The target is acyl carrier protein from Yersinia, a member of a family of small proteins that ferry acyl chains during biosynthesis. The site is a mostly helical surface where greasy side chains lie beside acidic ones, and the binder is a nanobody.

Target sequence: MSVTDRSDNILYVDILQWLQKNLVMITNCPLSKINPDARLILDLHIDSLEILELVIEVEKKTAKPLADDVWLQWNTINDIVEYIMLTKVTE

Starting nanobody: QVQLQESGGGLVQAGGSLRLSCAASGTSFIIPYAGWYRQAPGKEREFVAAITSGGRTYYADSVKGRFTISRDNAKNTVYLQMNSLKPEDTAVYYCAVWVLYRDGRLLVRYWGQGTQVTVSS

Co-folded model of the target and the binder:
């Protein structure tokens, strides 16, 4: 744990807030339903076109193409936040 | 099956412009999203720009203000207008499209073969 826990927490919160904002715009779900443990399909009922728009937003955020085998495995909001955090750490 | 044909690459002086085209052909599909990506020698492929069927656009920070993505839905063609080109823009540029087939079941991404863009200083 070379980076302070506070720095990781700040990055996590920033990414989560960014993701929540984008998911409100993409899905029209209320912000109160978009919590880290919410499941994309089972809780938020995201359809295929909404998931693709989310993939594009993540690609823009990270500046990297998002491999299909990565986003197909996403289940919860937190899975996406953790993916984005990993791209920032390995930069 | 969808096939992509990229064109418009080439050699250009720094400060110049190029327009890339990507024509999608095949049967019974729509393209909800299309995009451009690039890969410089020895680097990972990176996102450049994307456009939805409704015309919303997305740009990497490195190209925003210089590049413009557009599409012609009637021709299933996506364009990338590249202005104020820099040597750092030198890369193979790939078109990618997500397609939704007429049966509605599969959202699949297809990649083009790439077109070389070289910006000399």
């Amino acid at each position: 744990m070379s980076v302070t826990d506070r720095s990781d927490n700040i990055l996590y919160v920033d990414i989560l807030q960014w993701l929540q904002k984008n998911l409100v715009m993409i899905t029209n779900c209320p912000l109160s339903k978009i919590n880290p443990d919410a499941r994309l399909i089972l809780d938020l009922h995201i359809d295929s076109l909404e998931i693709l728009e989310l993939v594009i937003e993540v690609e823009k955020k990270t500046a990297k193409p998002l491999a299909d085998d990565v986003w197909l495995q996403w289940n919860t909001i937190n899975d996406i936040v953790e993916y984005i955090m990993l791209t920032k750490v390995t930069e | 099956q969808v096939q992509l044909q990229e064109s418009g690459g080439g050699l250009v002086q720094a400060g110049g412009s190029l327009r890339l085209s990507c024509a999608a052909s095949g049967t019974s599909f729509i393209i909800p999203y299309a995009g451009w990506y690039r890969q410089a020698p020895g680097k990972e492929r990176e996102f450049v720009a994307a456009i939805t069927s409704g015309g919303r656009t997305y740009y990497a920070d490195s190209v925003k203000g210089r590049f413009t993505i557009s599409r012609d839905n009637a021709k299933n063609t996506v364009y990338l207008q590249m202005n104020s080109l820099k040597p750092e823009d030198t890369a193979v540029y790939y078109c990618a499209v997500w397609v939704l087939y007429r049966d509605g079941r599969l959202l699949v991404r297809y990649w083009g073969q790439g077109t070389q863009v070289t910006v000399s200083s």

Residues are numbered sequentially along each chain, not by an antibody convention. All structures and effects on binding here are computed, not measured. Each variant is made from the baseline, the best design so far, and compared with it.

## L107Y and R109N

In the binder's CDR3, Leu107 rests on the target's Ser48 and Leu52, while Arg109 forms salt bridges with its Glu59 and Asp68 and hydrogen-bonds to its Leu66 backbone. With L107Y and R109N, is predicted binding stronger or weaker?

Far weaker. No reliable binding arrangement emerges, so the baseline stays. Losing the salt bridges may matter, but the two mutations cannot be judged separately.

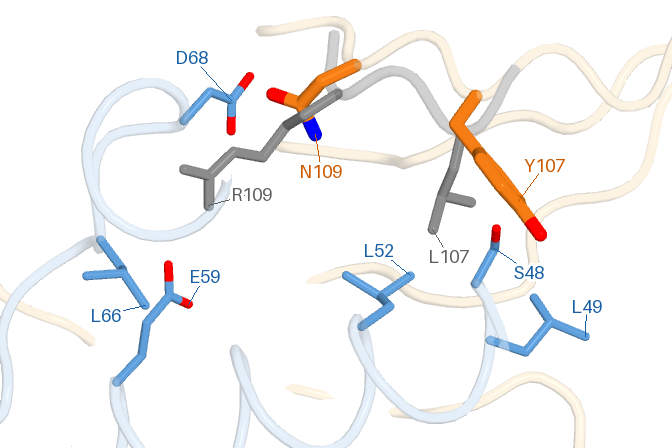
L107Y and R109N are overlaid on the baseline pose near target Ser48, Leu52, Glu59 and Asp68, with old side chains gray, new ones orange and target residues blue. In every panel, a dashed line is a polar contact in that particular model; some don't hold up in repeat predictions, and the text doesn't count them.

## Y59I

The binder's Tyr59, in CDR2, only grazes the target's Lys60. Would Y59I help or hurt the modelled interaction?

It helps, and Y59I joins the baseline. Isoleucine makes the same faint contact, so the contacts do not explain the gain.

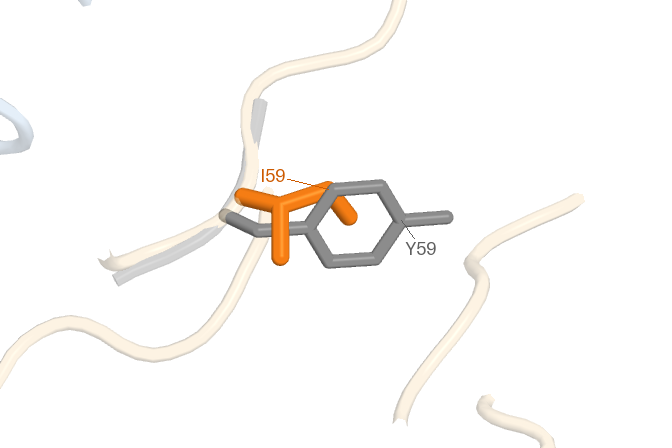
Y59I is shown with no target residue close enough to draw.

## I59F

The binder's Ile59 sits at the fringe of the interface, brushing target Lys60. Does I59F weaken or strengthen the predicted association?

It weakens it, and Ile59 stays. Phenylalanine also just brushes Lys60, and binder Leu100 gains a contact with target Leu49. Both aromatic residues trail isoleucine here, for no reason evident in the contacts.

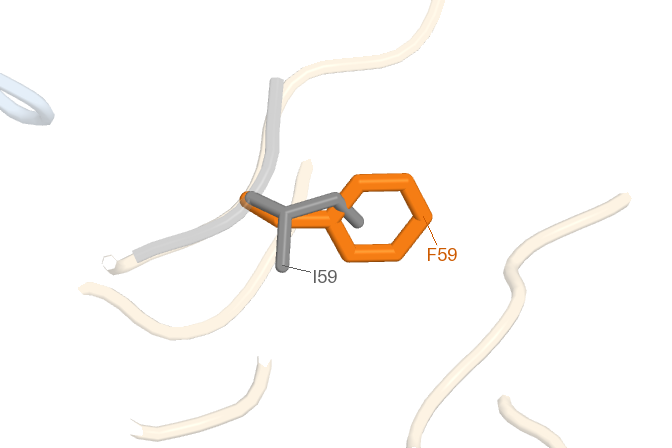
I59F is shown with no target residue within drawing range.

## W98F and V108Y

In CDR3, the binder's Trp98 lies against target Leu52, Val55 and Trp71, while its Val108 has no lasting contact. Could W98F with V108Y cost the binder some of its predicted grip?

No, the grip stays about the same, and the baseline is unchanged. Phe98 keeps Leu52 and Trp71 but loses Val55. Tyr108 skims target Asp68, to which binder Arg109 gains a backbone hydrogen bond. A smaller ring may suffice at 98, or the mutations may offset each other.

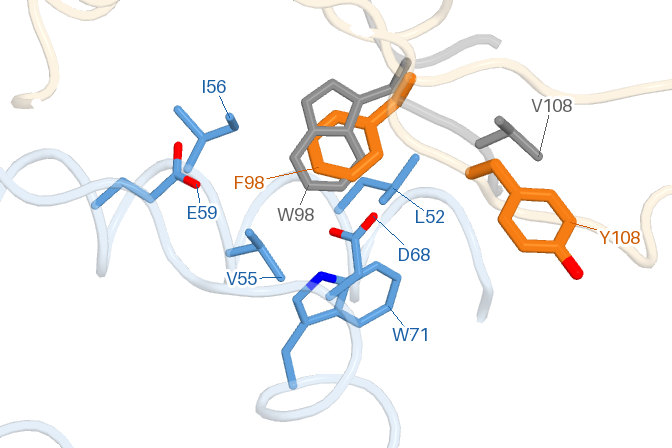
W98F and V108Y are shown with target Leu52, Val55, Asp68 and Trp71.

## R109V

The binder's Arg109 bridges target Glu59 and Asp68 and bonds to the Leu66 backbone. Which word fits the R109V variant's predicted binding, stronger or weaker?

Weaker, by a wide margin. The model finds no convincing complex, and Arg109 stays. Valine's short, nonpolar side chain probably leaves the target's acidic groups without a partner.

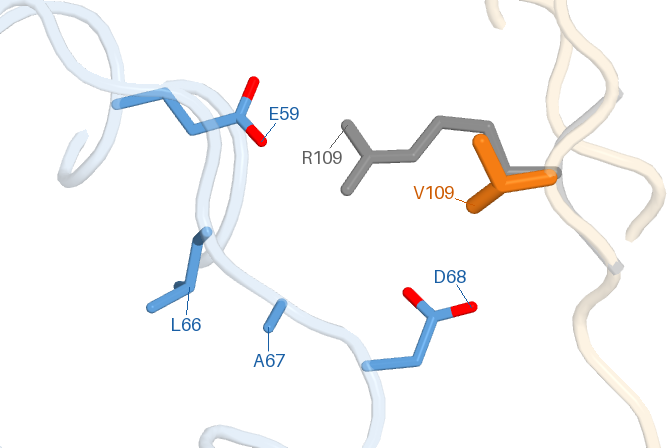
R109V is overlaid on the baseline pose beside target Glu59, Leu66 and Asp68.

## L107I

The binder's Leu107 contacts target Ser48 and Leu52. Would L107I help or hurt the computed interaction?

It helps, and the mutation is carried forward. Ile107 keeps both contacts and reaches target Trp71, while binder Leu100 settles against target Leu49. Branching closer to the backbone may fit this greasy patch better without adding bulk.

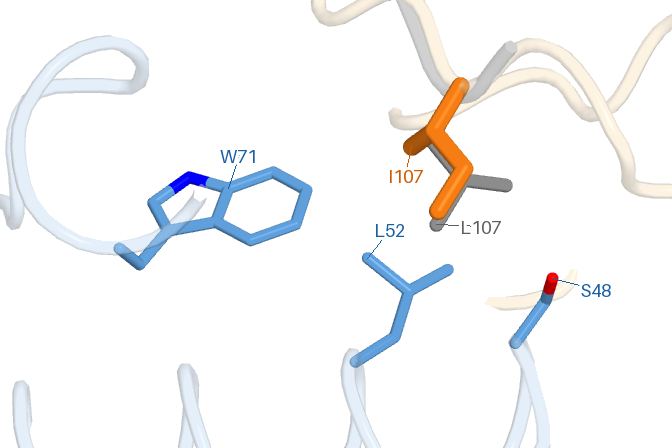
L107I is shown with target Ser48, Leu52 and Trp71.

## P32I

In CDR1, the binder's Pro32 leans on target Leu49. Does P32I weaken or strengthen the modelled association?

It weakens it, so Pro32 remains. Ile32 still meets Leu49, and binder Tyr33 gains a hydrogen bond to the target's Glu53 backbone. However, CDR3 loses the contacts of Leu100, Gly104 and Ile107 with target Leu49, Ser48 and Trp71, respectively. Proline's compact, rigid ring may help seat the neighboring loop.

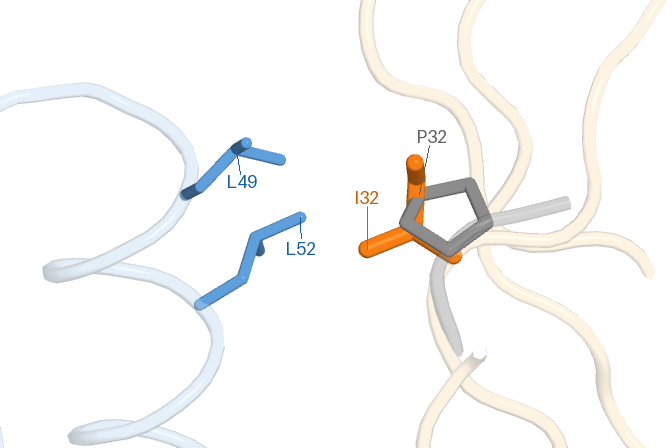
P32I is shown with target Leu49 and Leu52.

## Y33K

The binder's Tyr33, also in CDR1, covers target Leu52, Glu53 and Ile56. Could Y33K cost some of the predicted grip?

Yes, the grip loosens greatly. No dependable pose is found, and Tyr33 stays. Lysine could in principle pair with Glu53, but a flexible, charged chain is probably a poor substitute for a flat ring over the two hydrophobic residues.

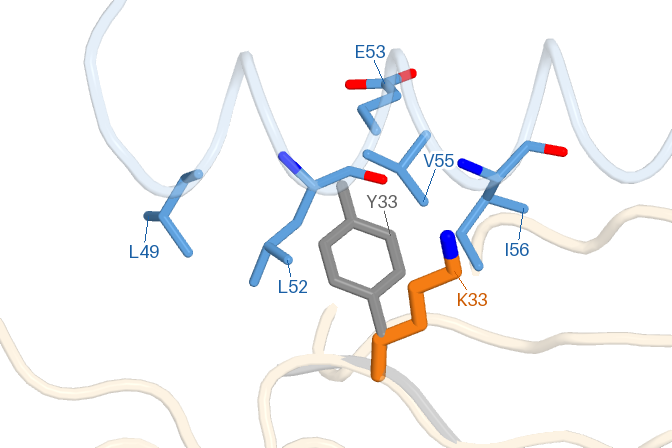
Y33K is overlaid on the baseline pose near target Leu52, Glu53 and Ile56.

## A50M

The binder's Ala50, in CDR2, sits against target Ile56. Is the A50M variant's binding expected to be stronger or weaker?

Much weaker, with no credible docking, so Ala50 is kept. Methionine is suitably greasy, but there is probably no room for it where a methyl group already reaches the target.

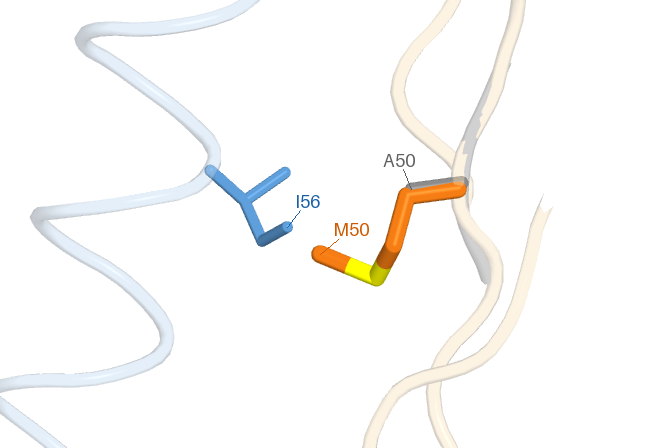
A50M is overlaid on the baseline pose beside target Ile56.

## G104L and R109K

In the binder's CDR3, the Gly104 backbone hydrogen-bonds to target Ser48, and Arg109 engages target Glu59, Asp68 and the Leu66 backbone. Would G104L with R109K help or hurt the predicted interaction?

They hurt badly. The model cannot place the binder with confidence, and the baseline stands. Leucine may strain a loop shaped around glycine, and lysine offers fewer hydrogen bonds than arginine, but either change could be responsible.

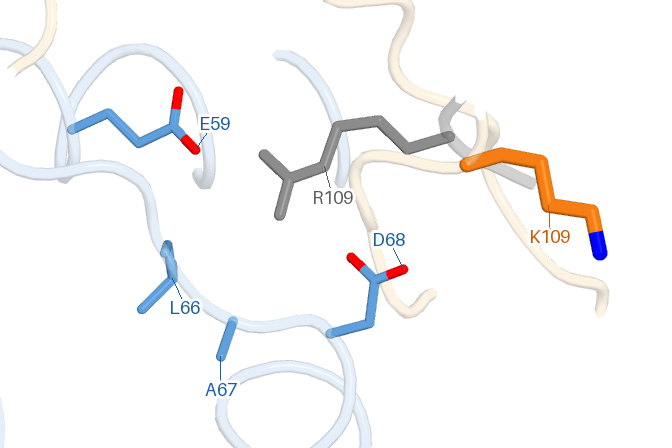
R109K from this pair is overlaid on the baseline pose near target Glu59, Leu66 and Asp68.

## W98A

The binder's Trp98 presses on target Leu52 and Val55. Does W98A weaken or strengthen the computed association?

It weakens it severely, leaving no trustworthy pose, and Trp98 stays. Since the variant containing Phe98 holds its ground, this spot likely needs a sizable hydrophobic side chain, where alanine would leave a hollow.

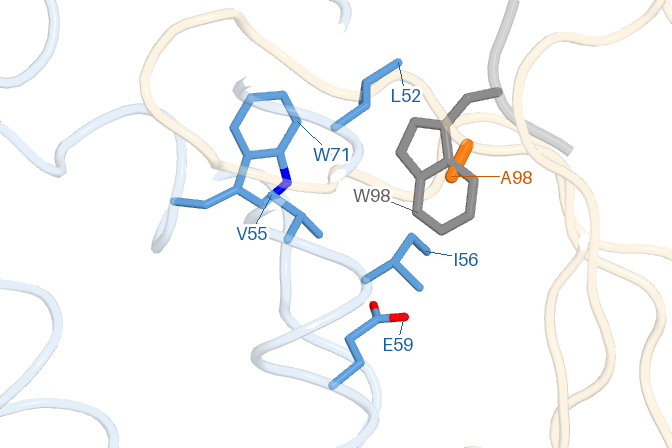
W98A is overlaid on the baseline pose near target Leu52, Val55 and Trp71.

## G104S and I107Y

The binder's Gly104 bonds through its backbone to target Ser48, and its Ile107 touches target Ser48, Leu52 and Trp71. Could G104S with I107Y cost some of the modelled grip?

Yes, the grip loosens, and neither is kept. Ser104 has no stable contact. Tyr107 hydrogen-bonds to Ser48 and lies against it, Leu49 and Leu52, but misses Trp71, while binder Leu100 leaves Leu49. The new contacts apparently fail to repay the losses, though neither mutation can be singled out.

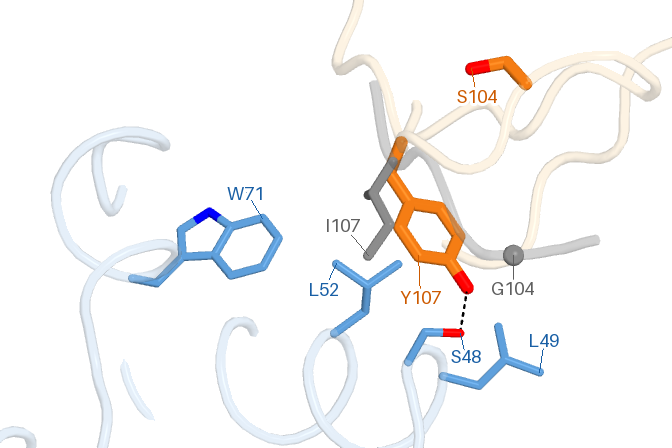
G104S and I107Y are shown with target Ser48, Leu49, Leu52 and Trp71.

## P32L

The binder's Pro32 rests on target Leu49. With P32L, is predicted binding stronger or weaker?

Far weaker, so proline stays. Leu32 still touches Leu49, but the binder shifts and loses the same CDR3 contacts as with P32I. Together, these variants suggest that proline's shape matters more than extra hydrophobic surface.

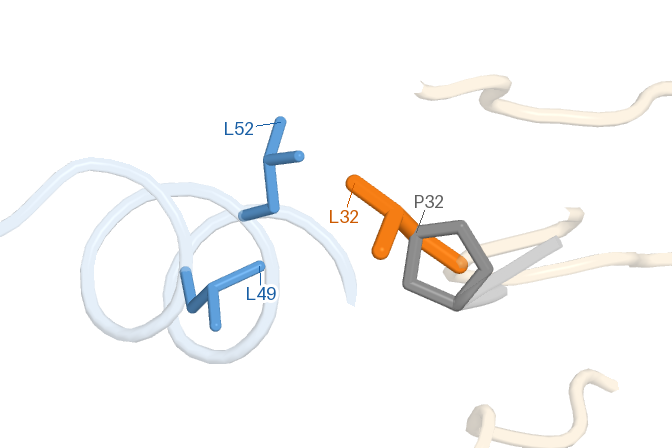
P32L is shown with target Leu49 and Leu52.

## R109K

The binder's Arg109 links target Glu59, Asp68 and the Leu66 backbone. Would R109K alone help or hurt the modelled interaction?

It hurts greatly and is dropped. Lys109 keeps only the Glu59 salt bridge. Binder Gly104 also parts from target Ser48, and Ile107 from target Trp71. Positive charge alone seems insufficient, perhaps because lysine misses Asp68.

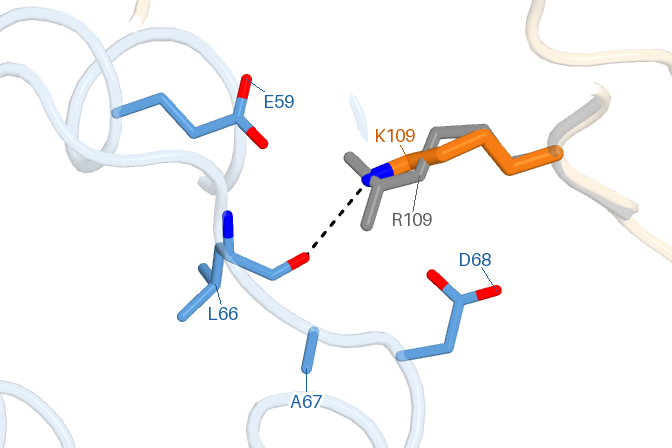
R109K is shown with target Glu59, Leu66 and Asp68.

## Y58W and R109H

In CDR2, the binder's Tyr58 hydrogen-bonds to target Glu53 and lies across Ile56, Glu57 and Lys60. Its Arg109 holds target Glu59, Asp68 and the Leu66 backbone. Does Y58W with R109H weaken or strengthen the predicted association?

It strengthens it, and both enter the baseline. Trp58 spreads over all four of tyrosine's partners and hydrogen-bonds to Glu57. His109 gives up the salt bridges but nestles against Asp68 and hydrogen-bonds to it, while binder Ile107 loses target Trp71. The broader ring at 58 and the retained link to Asp68 may both count, but their shares are unknown.

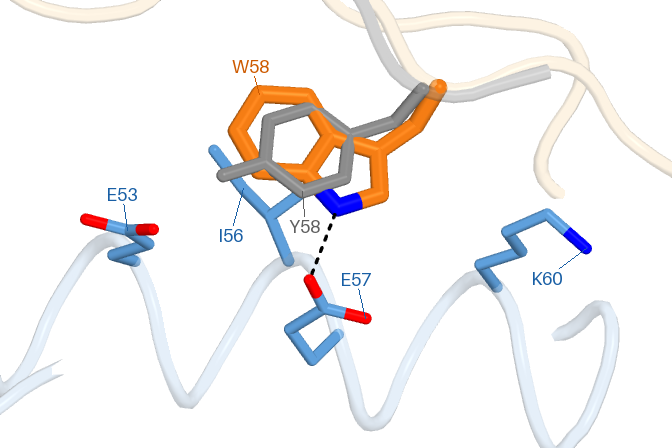
Y58W from this pair is shown with target Glu53, Ile56, Glu57 and Lys60.

## Y33W

The binder's Tyr33 hydrogen-bonds to the target's Leu49 backbone and covers Leu52, Glu53 and Ile56. Could Y33W cost some of the computed grip?

Yes, a great deal, and Tyr33 is retained. Trp33 keeps Leu52 and Ile56 but loses Glu53 and the hydrogen bond. With lysine also faring poorly, this position seems to need tyrosine's particular combination of ring size and hydroxyl.

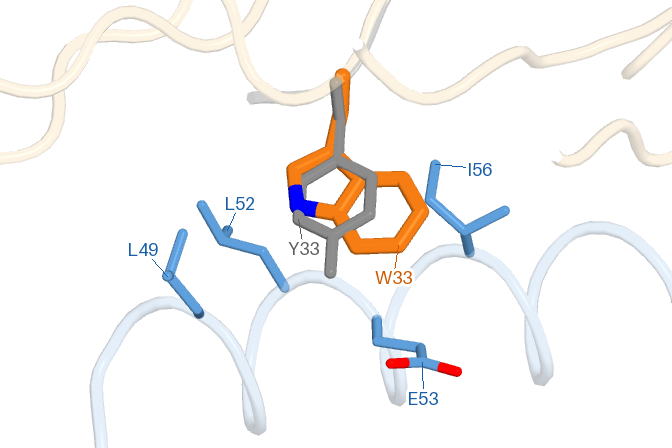
Y33W is shown with target Leu49, Leu52, Glu53 and Ile56.

## W58Y and I59Y

The binder's Trp58 spans target Glu53, Ile56, Glu57 and Lys60, hydrogen-bonding to Glu57, and its Ile59 grazes Lys60. With W58Y and I59Y, is predicted binding stronger or weaker?

Weaker, so the baseline holds. Tyr58 bonds to Glu53 again, Tyr59 remains peripheral, and binder Asp61 loses a salt bridge with target Lys60. Because tyrosine at 59 already trails isoleucine, this does not isolate the value of Trp58.

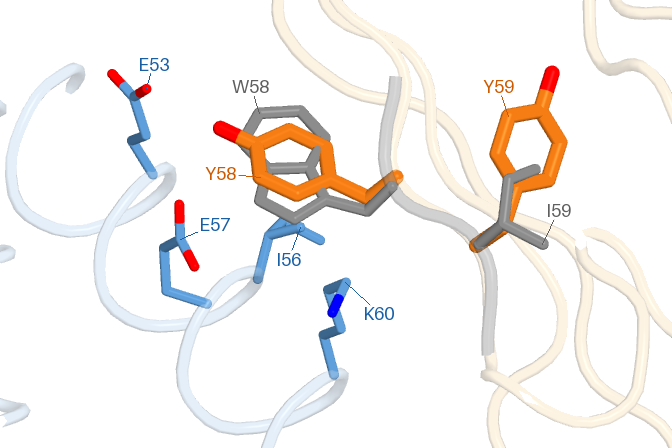
W58Y and I59Y are shown with target Glu53, Ile56, Glu57 and Lys60.

## G104Y and H109E

The binder's Gly104 makes a backbone hydrogen bond to target Ser48, and its His109 touches and bonds to target Asp68. Would G104Y with H109E help or hurt the predicted interaction?

They hurt heavily, giving no reliable complex, and neither is adopted. Glutamate would be expected to repel Asp68, and tyrosine may crowd the loop, but the effects cannot be separated.

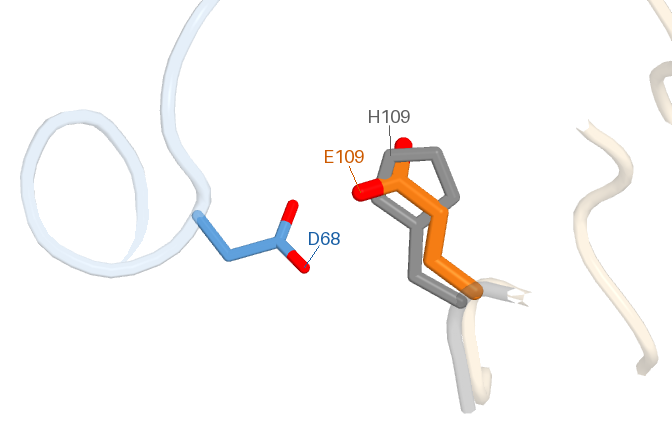
H109E from this pair is overlaid on the baseline pose beside target Asp68.

## The resulting design

The best design carries Y58W, Y59I, L107I and R109H, and its predicted binding is far better than the starting nanobody's.

Final sequence: QVQLQESGGGLVQAGGSLRLSCAASGTSFIIPYAGWYRQAPGKEREFVAAITSGGRTWIADSVKGRFTISRDNAKNTVYLQMNSLKPEDTAVYYCAVWVLYRDGRLIVHYWGQGTQVTVSS

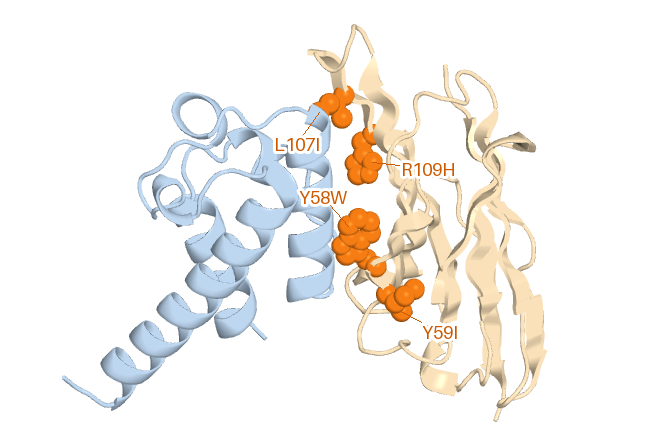
The whole final complex is shown with the target pale blue, the binder pale orange and the side chains that differ from the start as orange spheres.

## What does this target want from a binder?

Over the target's hydrophobic Leu49, Leu52, Val55 and Ile56, the predictions favor closely fitted binder residues: proline at 32, tyrosine at 33, a small alanine at 50, a large aromatic at 98 and isoleucine at 107. Glycine at 104 supplies a backbone bond to target Ser48, although its replacements appear only in paired mutations.

On the charged side, the predictions favor a residue at binder position 109 that can engage target Asp68, either arginine or, alongside Trp58, histidine. Binder Trp58 covers the helix from target Glu53 to Lys60, and isoleucine beats the aromatics tried at binder position 59 despite scarcely meeting the target. Other modelled contacts go untested: binder Tyr37, Arg45 and Phe47 hold the target's stretch from Glu59 to Pro65, while binder Arg56 pairs with target Glu53 and Glu57, and binder Asp61 with target Lys60.

The predictions argue against enlarging binder positions 32, 33 or 50, hollowing out 98, and putting lysine at 33 or valine or lysine at 109. Shape and hydrogen-bond geometry appear to matter more here than added bulk or positive charge alone.